# Nanobody design against a bacterial MIP18 family-like protein

The surface covered by this nanobody consisted mostly of loops, with a few short helical stretches, on a bacterial MIP18 family-like domain-containing protein. It included acidic, small polar and hydrophobic side chains.

Target sequence: MSETLEMKPASEEELREALYDVVDPELGIDVVNLGLIYGIHIDDSNVATIDMTLTSAACPLTDVIEDQAKSATDGLVSELRINWVWMPPWGPDKITDDGREQLRALGFNV

Starting nanobody: DVQLQESGGGLVQAGGSLRLSCAASGSIDDFSVVGWWRQAPGKEREFVARIVSGLLEQLADSVKGRFTISIDSAENTLALQMNRLKPEDTAVYYCFAEGYRDYWGQGTQVTVSS

Computed backbone of the complex, before any changes:
Amino acid sequence: MSETLEMKPASEEELREALYDVVDPELGIDVVNLGLIYGIHIDDSNVATIDMTLTSAACPLTDVIEDQAKSATDGLVSELRINWVWMPPWGPDKITDDGREQLRALGFNV
Amino acid sequence: DVQLQESGGGLVQAGGSLRLSCAASGSIDDFSVVGWWRQAPGKEREFVARIVSGLLEQLADSVKGRFTISIDSAENTLALQMNRLKPEDTAVYYCFAEGYRDYWGQGTQVTVSS
């Protein structure tokens, strides 16, 4: 008698919660509170694709953020992919109230 | 290769004002961070003010309420308006820009006499 272990598919909410550990290193605030997540998609193979933006298209931080996201979702998905998107352009109106409080504590005028 | 050139430094009495400008050879809107650092004699270079993504302004506690940072996209310049200057604001002020690498200007001297 043998039992096959099945990998449970991740939910969008589990992935979003994990992404709170992913931090924009220029701002020191997580990508969820900054409003950088434009979409979360999980396919039938438990591969997650995150539609994510940056605060500027000139930002050199994609590799750093991808590395953090892969670490934060390790064990939740079979693979994590970032789909970098630039439309609509990010603006400060996407920052959550909690993100604004954290930024103000760091000296930002938001 | 990006070049940053500061202007507007000088000698001013305590309580006075100066406006620093930084011209960039490339578009300022193409940098993820632009800002101002300063270094007084015998001290480490310290943060003064920056704009992240052209939208998020941050000022050091020591200059809040006295300094204002801005970008003039039409003139392609970064500016630092310094009001109510104090002798402890005396330093070389450096323009800074971050893209795929860091760029620094030559610096401009600001001297505040009592």

Numbering runs sequentially along each chain, without an antibody scheme. Every structure and every gain, loss or tie below was computed rather than measured. The starting design served as the first lead.

## Trial 1: F31L/R50G

F31L/R50G came out far behind the starting design in the prediction. Binder Phe31 in CDR1 had only grazed target Ala58, whereas Arg50 in CDR2 had formed a salt bridge and a backbone hydrogen bond with target Glu26. The variant had no reliable pose, plausibly because glycine could supply neither bond.

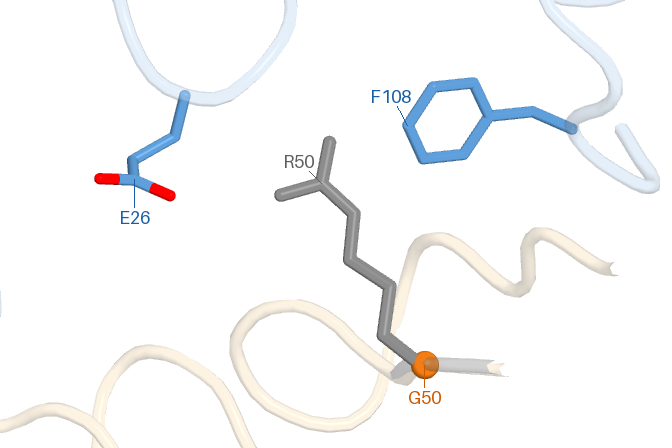
R50G overlaid on the earlier pose near target Glu26 and Phe108, with the old side chain gray, the new residue orange and the target's residues blue. These views use one predicted model apiece and draw its polar contacts as dashes; only those that persist from model to model count as bonds in the text.

## Trial 2: V52F/Q58E

V52F/Q58E was predicted to weaken binding greatly. In CDR2, Val52 had rested against target Leu27 and Phe108, and Gln58 had hydrogen-bonded to the backbone of target Leu106. No convincing pose emerged. Phenylalanine may have been too bulky, or glutamate may have failed because it cannot donate that bond.

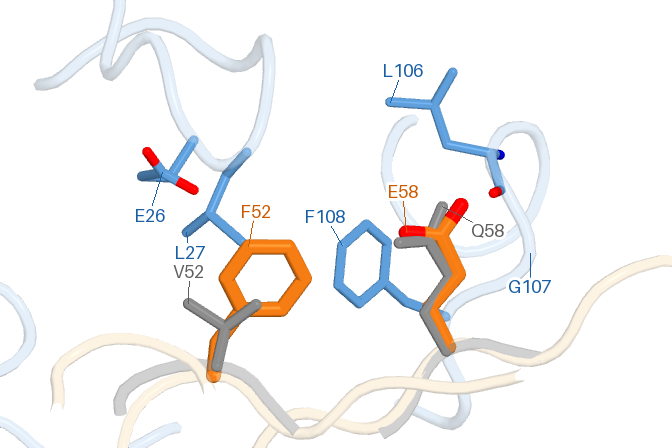
V52F/Q58E overlaid on the earlier pose near target Leu27, Leu106 and Phe108.

## Trial 3: Y100G

Y100G left predicted binding essentially unchanged and was not kept. Tyr100 in CDR3 had merely brushed target Pro60, and glycine made no lasting contact, suggesting that the ring contributed little.

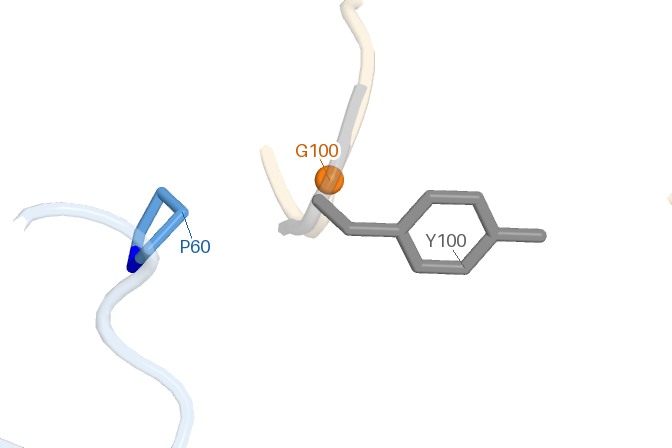
Y100G beside target Pro60.

## Trial 4: G54N/L55F

G54N/L55F came out ahead in the prediction and became the current lead. CDR2 position 54 made no steady contact before or after. Binder Leu55 had touched target Trp90 and Pro92, while Phe55 touched only the proline, which binder Leu56 no longer reached. Aromatic rings often pack well on proline, but the contacts did not clearly explain the gain.

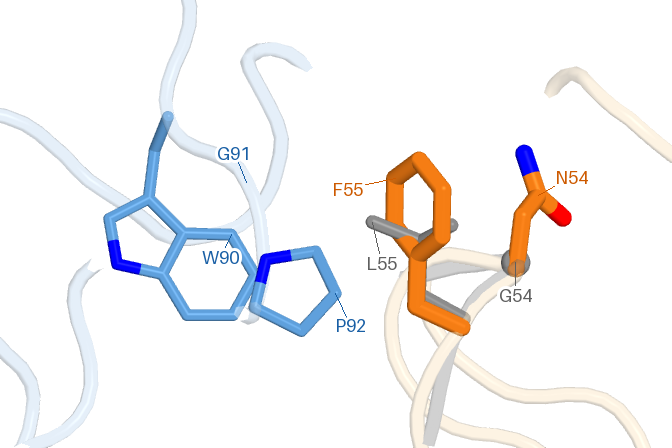
G54N/L55F near target Trp90 and Pro92.

## Trial 5: L56E/G99D

With L56E/G99D, the design fell far behind the current lead in the prediction. Leu56 in CDR2 had nestled among target Leu27, Trp90 and Phe108, and Gly99 in CDR3 had skimmed target Pro60. The pose became uncertain. Burying a charge among hydrophobic residues was a likely cost, although the aspartate may also have contributed.

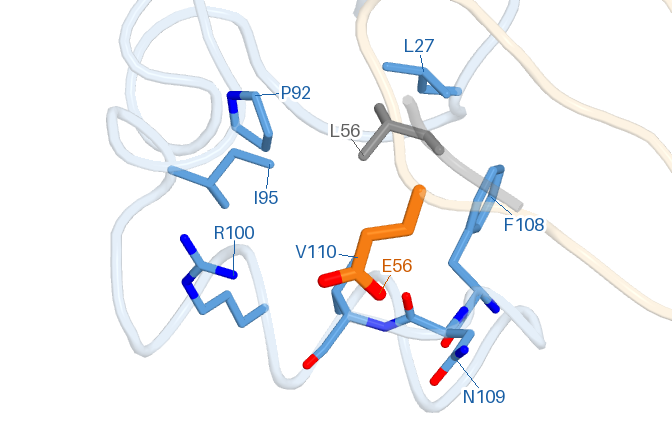
L56E overlaid on the earlier pose near target Leu27, Pro92 and Phe108.

## Trial 6: S53P/E57Q

A large weakening of binding was predicted for S53P/E57Q. In CDR2, Ser53 had hydrogen-bonded to target Thr55, and Glu57 had paired backbone to backbone with target Asn109. No dependable pose remained. Glutamine can make the same backbone bond, so suspicion fell on proline, which lacks a hydroxyl and constrains the loop.

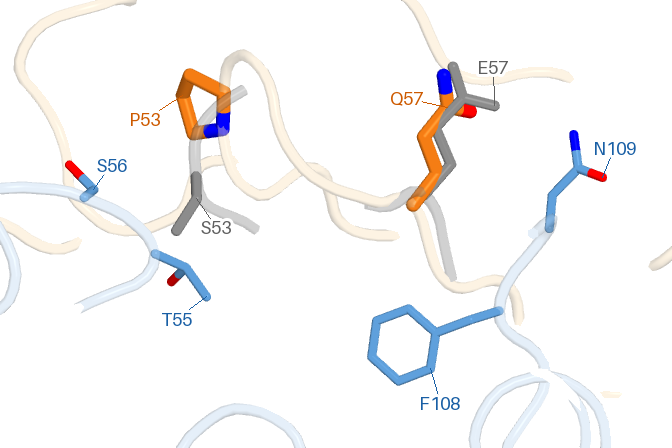
S53P/E57Q overlaid on the earlier pose near target Thr55 and Asn109.

## Trial 7: S53I

S53I came out behind in the prediction. Isoleucine packed against target Thr55 and Trp90 but gave up the serine's hydrogen bond. Binder Phe55 and Leu56 gained packing, while Arg50 and Leu59 lost bonds to the target backbone and framework Lys64 left target Gly107. The larger side chain may have shifted CDR2.

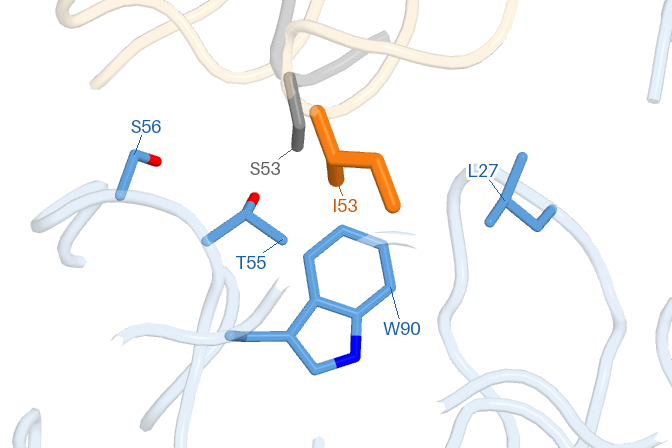
S53I near target Thr55 and Trp90.

## Trial 8: R50D/Q58V

R50D/Q58V was predicted to weaken binding sharply. No credible pose was found. Aspartate would have put a negative charge where binder Arg50 had paired with target Glu26, and valine could not reproduce the hydrogen bond from binder Gln58 to target Leu106. Either could have been responsible.

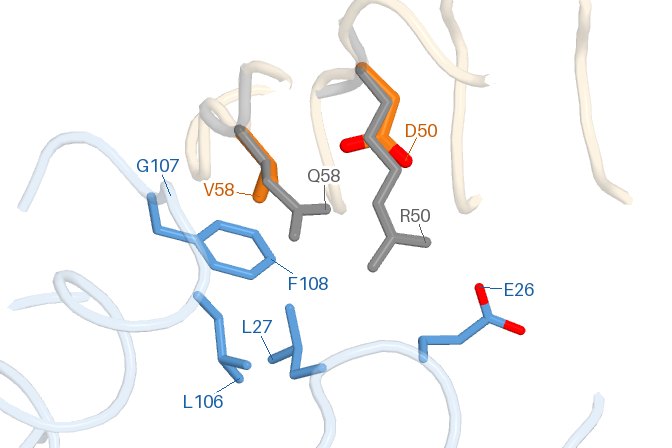
R50D/Q58V overlaid on the earlier pose near target Glu26 and Leu106.

## Trial 9: E98R

E98R was predicted to strengthen binding and was carried forward into the current lead. Glu98 in CDR3 had sat close to target Glu26, a like charge, and arginine formed a salt bridge there instead. This single replacement apparently turned repulsion into attraction.

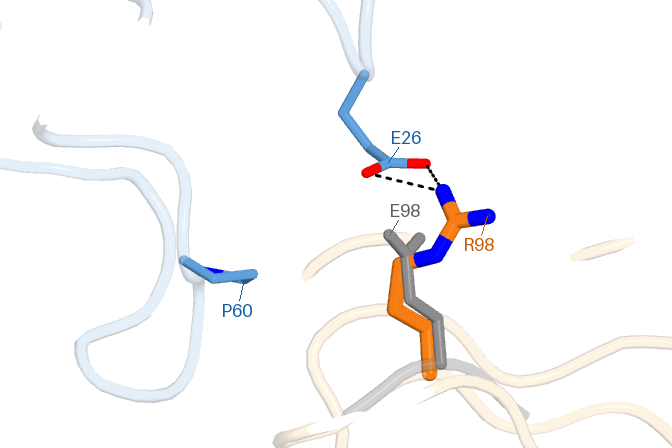
E98R near target Glu26 and Pro60.

## Trial 10: S32L/R50N

The prediction placed S32L/R50N behind the current lead. Ser32 in CDR1 had touched only target Cys59, and leucine also reached target Glu26 and Leu61. Binder Asn50, however, had no stable contact. Losing both of the arginine's bonds to Glu26 probably outweighed the added packing.

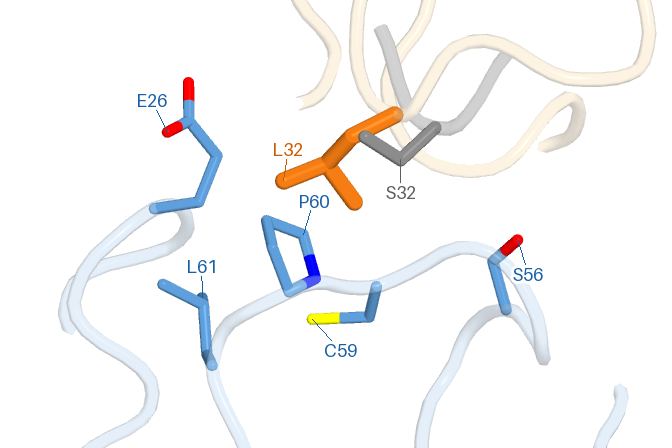
S32L near target Glu26, Cys59 and Leu61.

## Trial 11: L59F/R98K

L59F/R98K came out level in the prediction and was not adopted. CDR2 position 59 kept its backbone bond to target Gly107, though binder Lys64 lost contact with that glycine. Binder Lys98 lay against target Glu26 without the salt bridge, so a nearby positive charge may have sufficed.

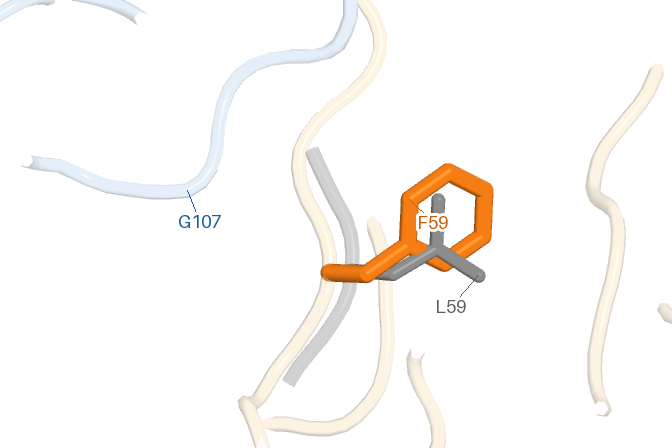
L59F beside target Gly107.

## Trial 12: R50A/Q58R

R50A/Q58R finished far behind in the prediction. Its pose was unreliable. Alanine removed the charge that binder Arg50 had offered target Glu26, and arginine may have fitted poorly where binder Gln58 had met target Leu106, Gly107 and Phe108. The two effects could not be separated.

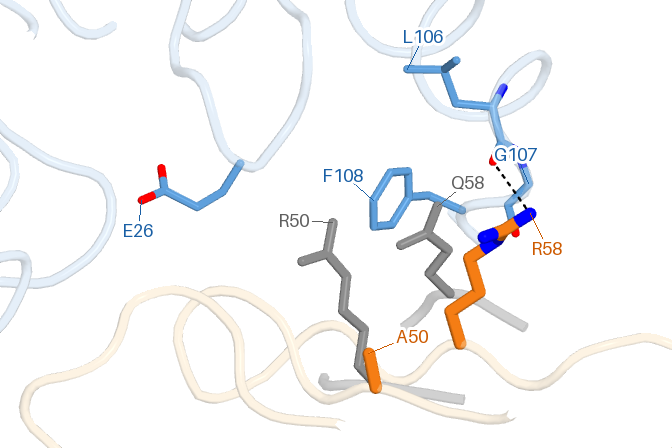
R50A/Q58R near target Glu26, Leu106 and Phe108.

## Trial 13: L56W/E57K

Predicted binding weakened greatly with L56W/E57K. Binder Leu56 had packed against target Leu27 and Phe108, and Glu57 had made its backbone bond to target Asn109. The variant did not settle into a trustworthy pose. Tryptophan may have overfilled the leucine's space, though the neighboring charge reversal could also have mattered.

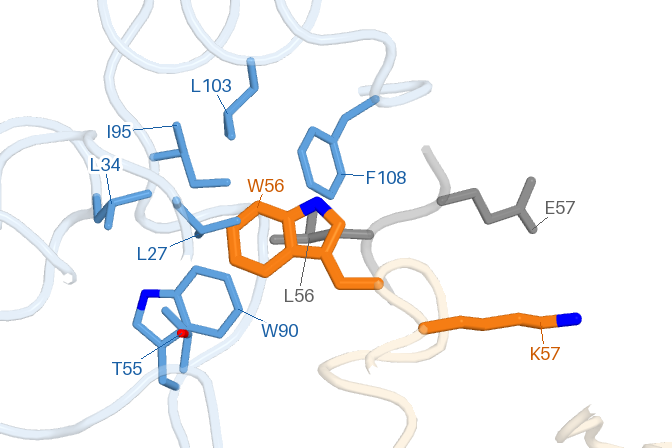
L56W/E57K near target Leu27, Trp90 and Phe108.

## Trial 14: D29L/S32H

D29L/S32H came out ahead in the prediction and became the current lead. In CDR1, Leu29 just reached target Ser56, where aspartate had made no steady contact. Binder His32 kept the serine's contact with target Cys59, added packing on Asp24, Glu26 and Leu61, and hydrogen-bonded to Asp24.

Binder Asp30 also engaged target Ser56 and Ala58, and Phe55 reached target Trp90. Meanwhile binder Ser53 left target Thr55, and Arg50 lost its backbone bond to Glu26. The broader CDR1 contact plausibly outweighed these losses, but neither replacement was tested alone.

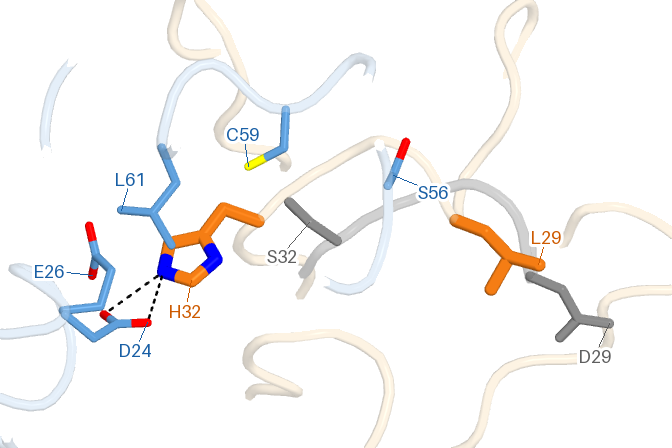
D29L/S32H near target Asp24, Glu26, Ser56, Cys59 and Leu61.

## Trial 15: Q58F

Q58F was predicted to weaken binding severely. Phenylalanine packed against target Gly107 and Phe108 but lacked the glutamine's hydrogen bond to the Leu106 backbone. Binder Leu56 gained contact with target Leu27, while Arg50 lost its salt bridge. Extra packing seemed a poor substitute for those polar links.

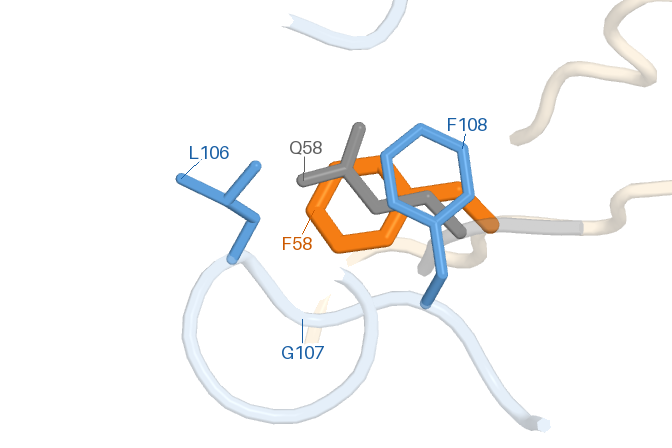
Q58F near target Leu106, Gly107 and Phe108.

## Trial 16: G99S

G99S made no appreciable difference to predicted binding, and the current lead stood. Serine in CDR3 packed against target Pro60, which glycine had only skirted, but the closer contact apparently added little.

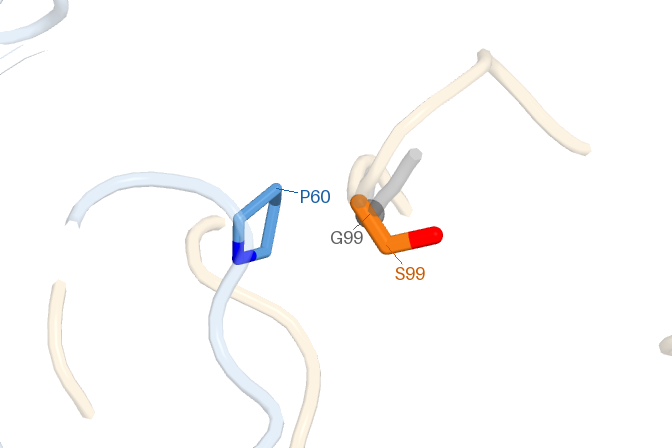
G99S beside target Pro60.

## Trial 17: H32R

H32R fell behind in the prediction. Arginine formed salt bridges with target Asp24 and Glu26 but lost the histidine's packing on Asp24 and Cys59. Binder Arg50 and Ser53 regained hydrogen bonds, while Asp30 lost its contacts and Leu56 left target Leu103. The compact ring's fit may have mattered more than charge.

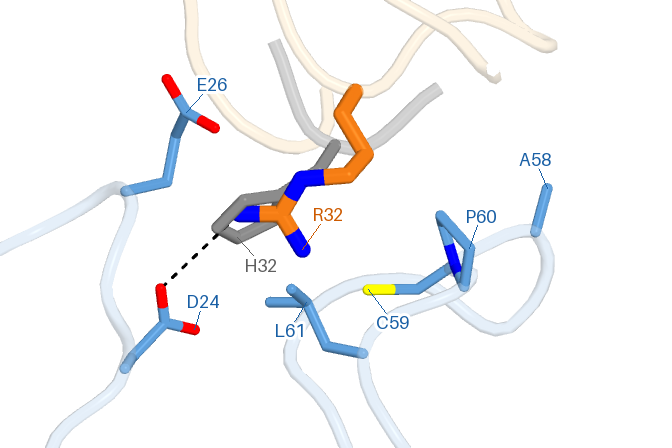
H32R near target Asp24, Glu26, Cys59 and Leu61.

## Trial 18: R98E

R98E was predicted to weaken binding and was not retained. Restoring glutamate to CDR3 exchanged the salt bridge with target Glu26 for contact between like charges, supporting the reading of trial 9.

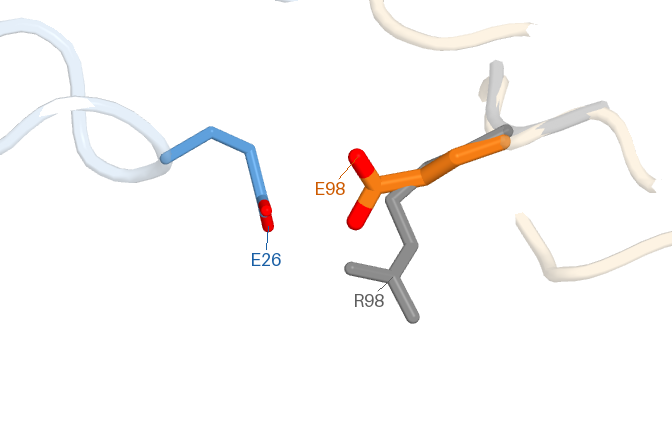
R98E beside target Glu26.

## What the target wanted from a binder

The best design came from trial 14 and carried D29L/S32H/G54N/L55F/E98R. It came out far ahead of the start in the prediction, with moderate confidence in its modelled interface.

Final nanobody: DVQLQESGGGLVQAGGSLRLSCAASGSILDFHVVGWWRQAPGKEREFVARIVSNFLEQLADSVKGRFTISIDSAENTLALQMNRLKPEDTAVYYCFARGYRDYWGQGTQVTVSS

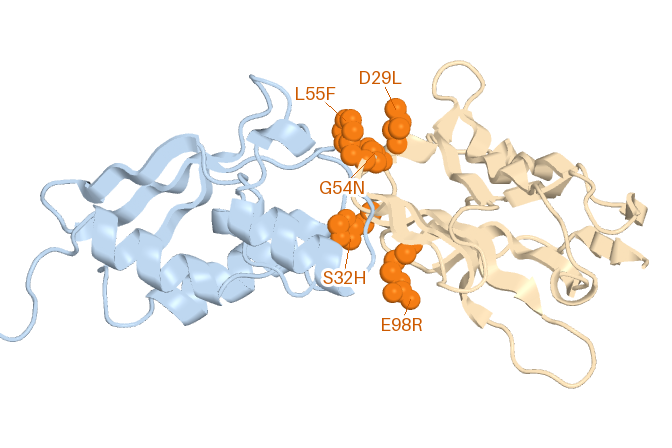
The final complex, with the target pale blue, the binder pale orange and side chains that differ from the start as orange spheres.

The predictions favored positive charge around target Glu26, supplied by binder Arg50 and Arg98. Beside target Asp24 and Cys59, they preferred histidine to arginine at binder position 32. The target's hydrophobic patch suited binder Val52 against Leu27 and Phe108, Leu56 against Leu103 and Phe108, and Phe55 against Trp90 and Pro92. Binder Gln58 and the backbone of Glu57 supplied hydrogen bonds to the target backbone at Leu106 and Asn109, respectively. Changes in contact with target Pro60 mattered little.

The predictions argued against an acid at binder position 98 and against isoleucine at 53 or phenylalanine at 58, where small or polar side chains fared better. Less certainly, because these replacements came in pairs, they disfavored removing Arg50, placing proline at 53, adding bulk at 52, or putting charge or bulk at 56.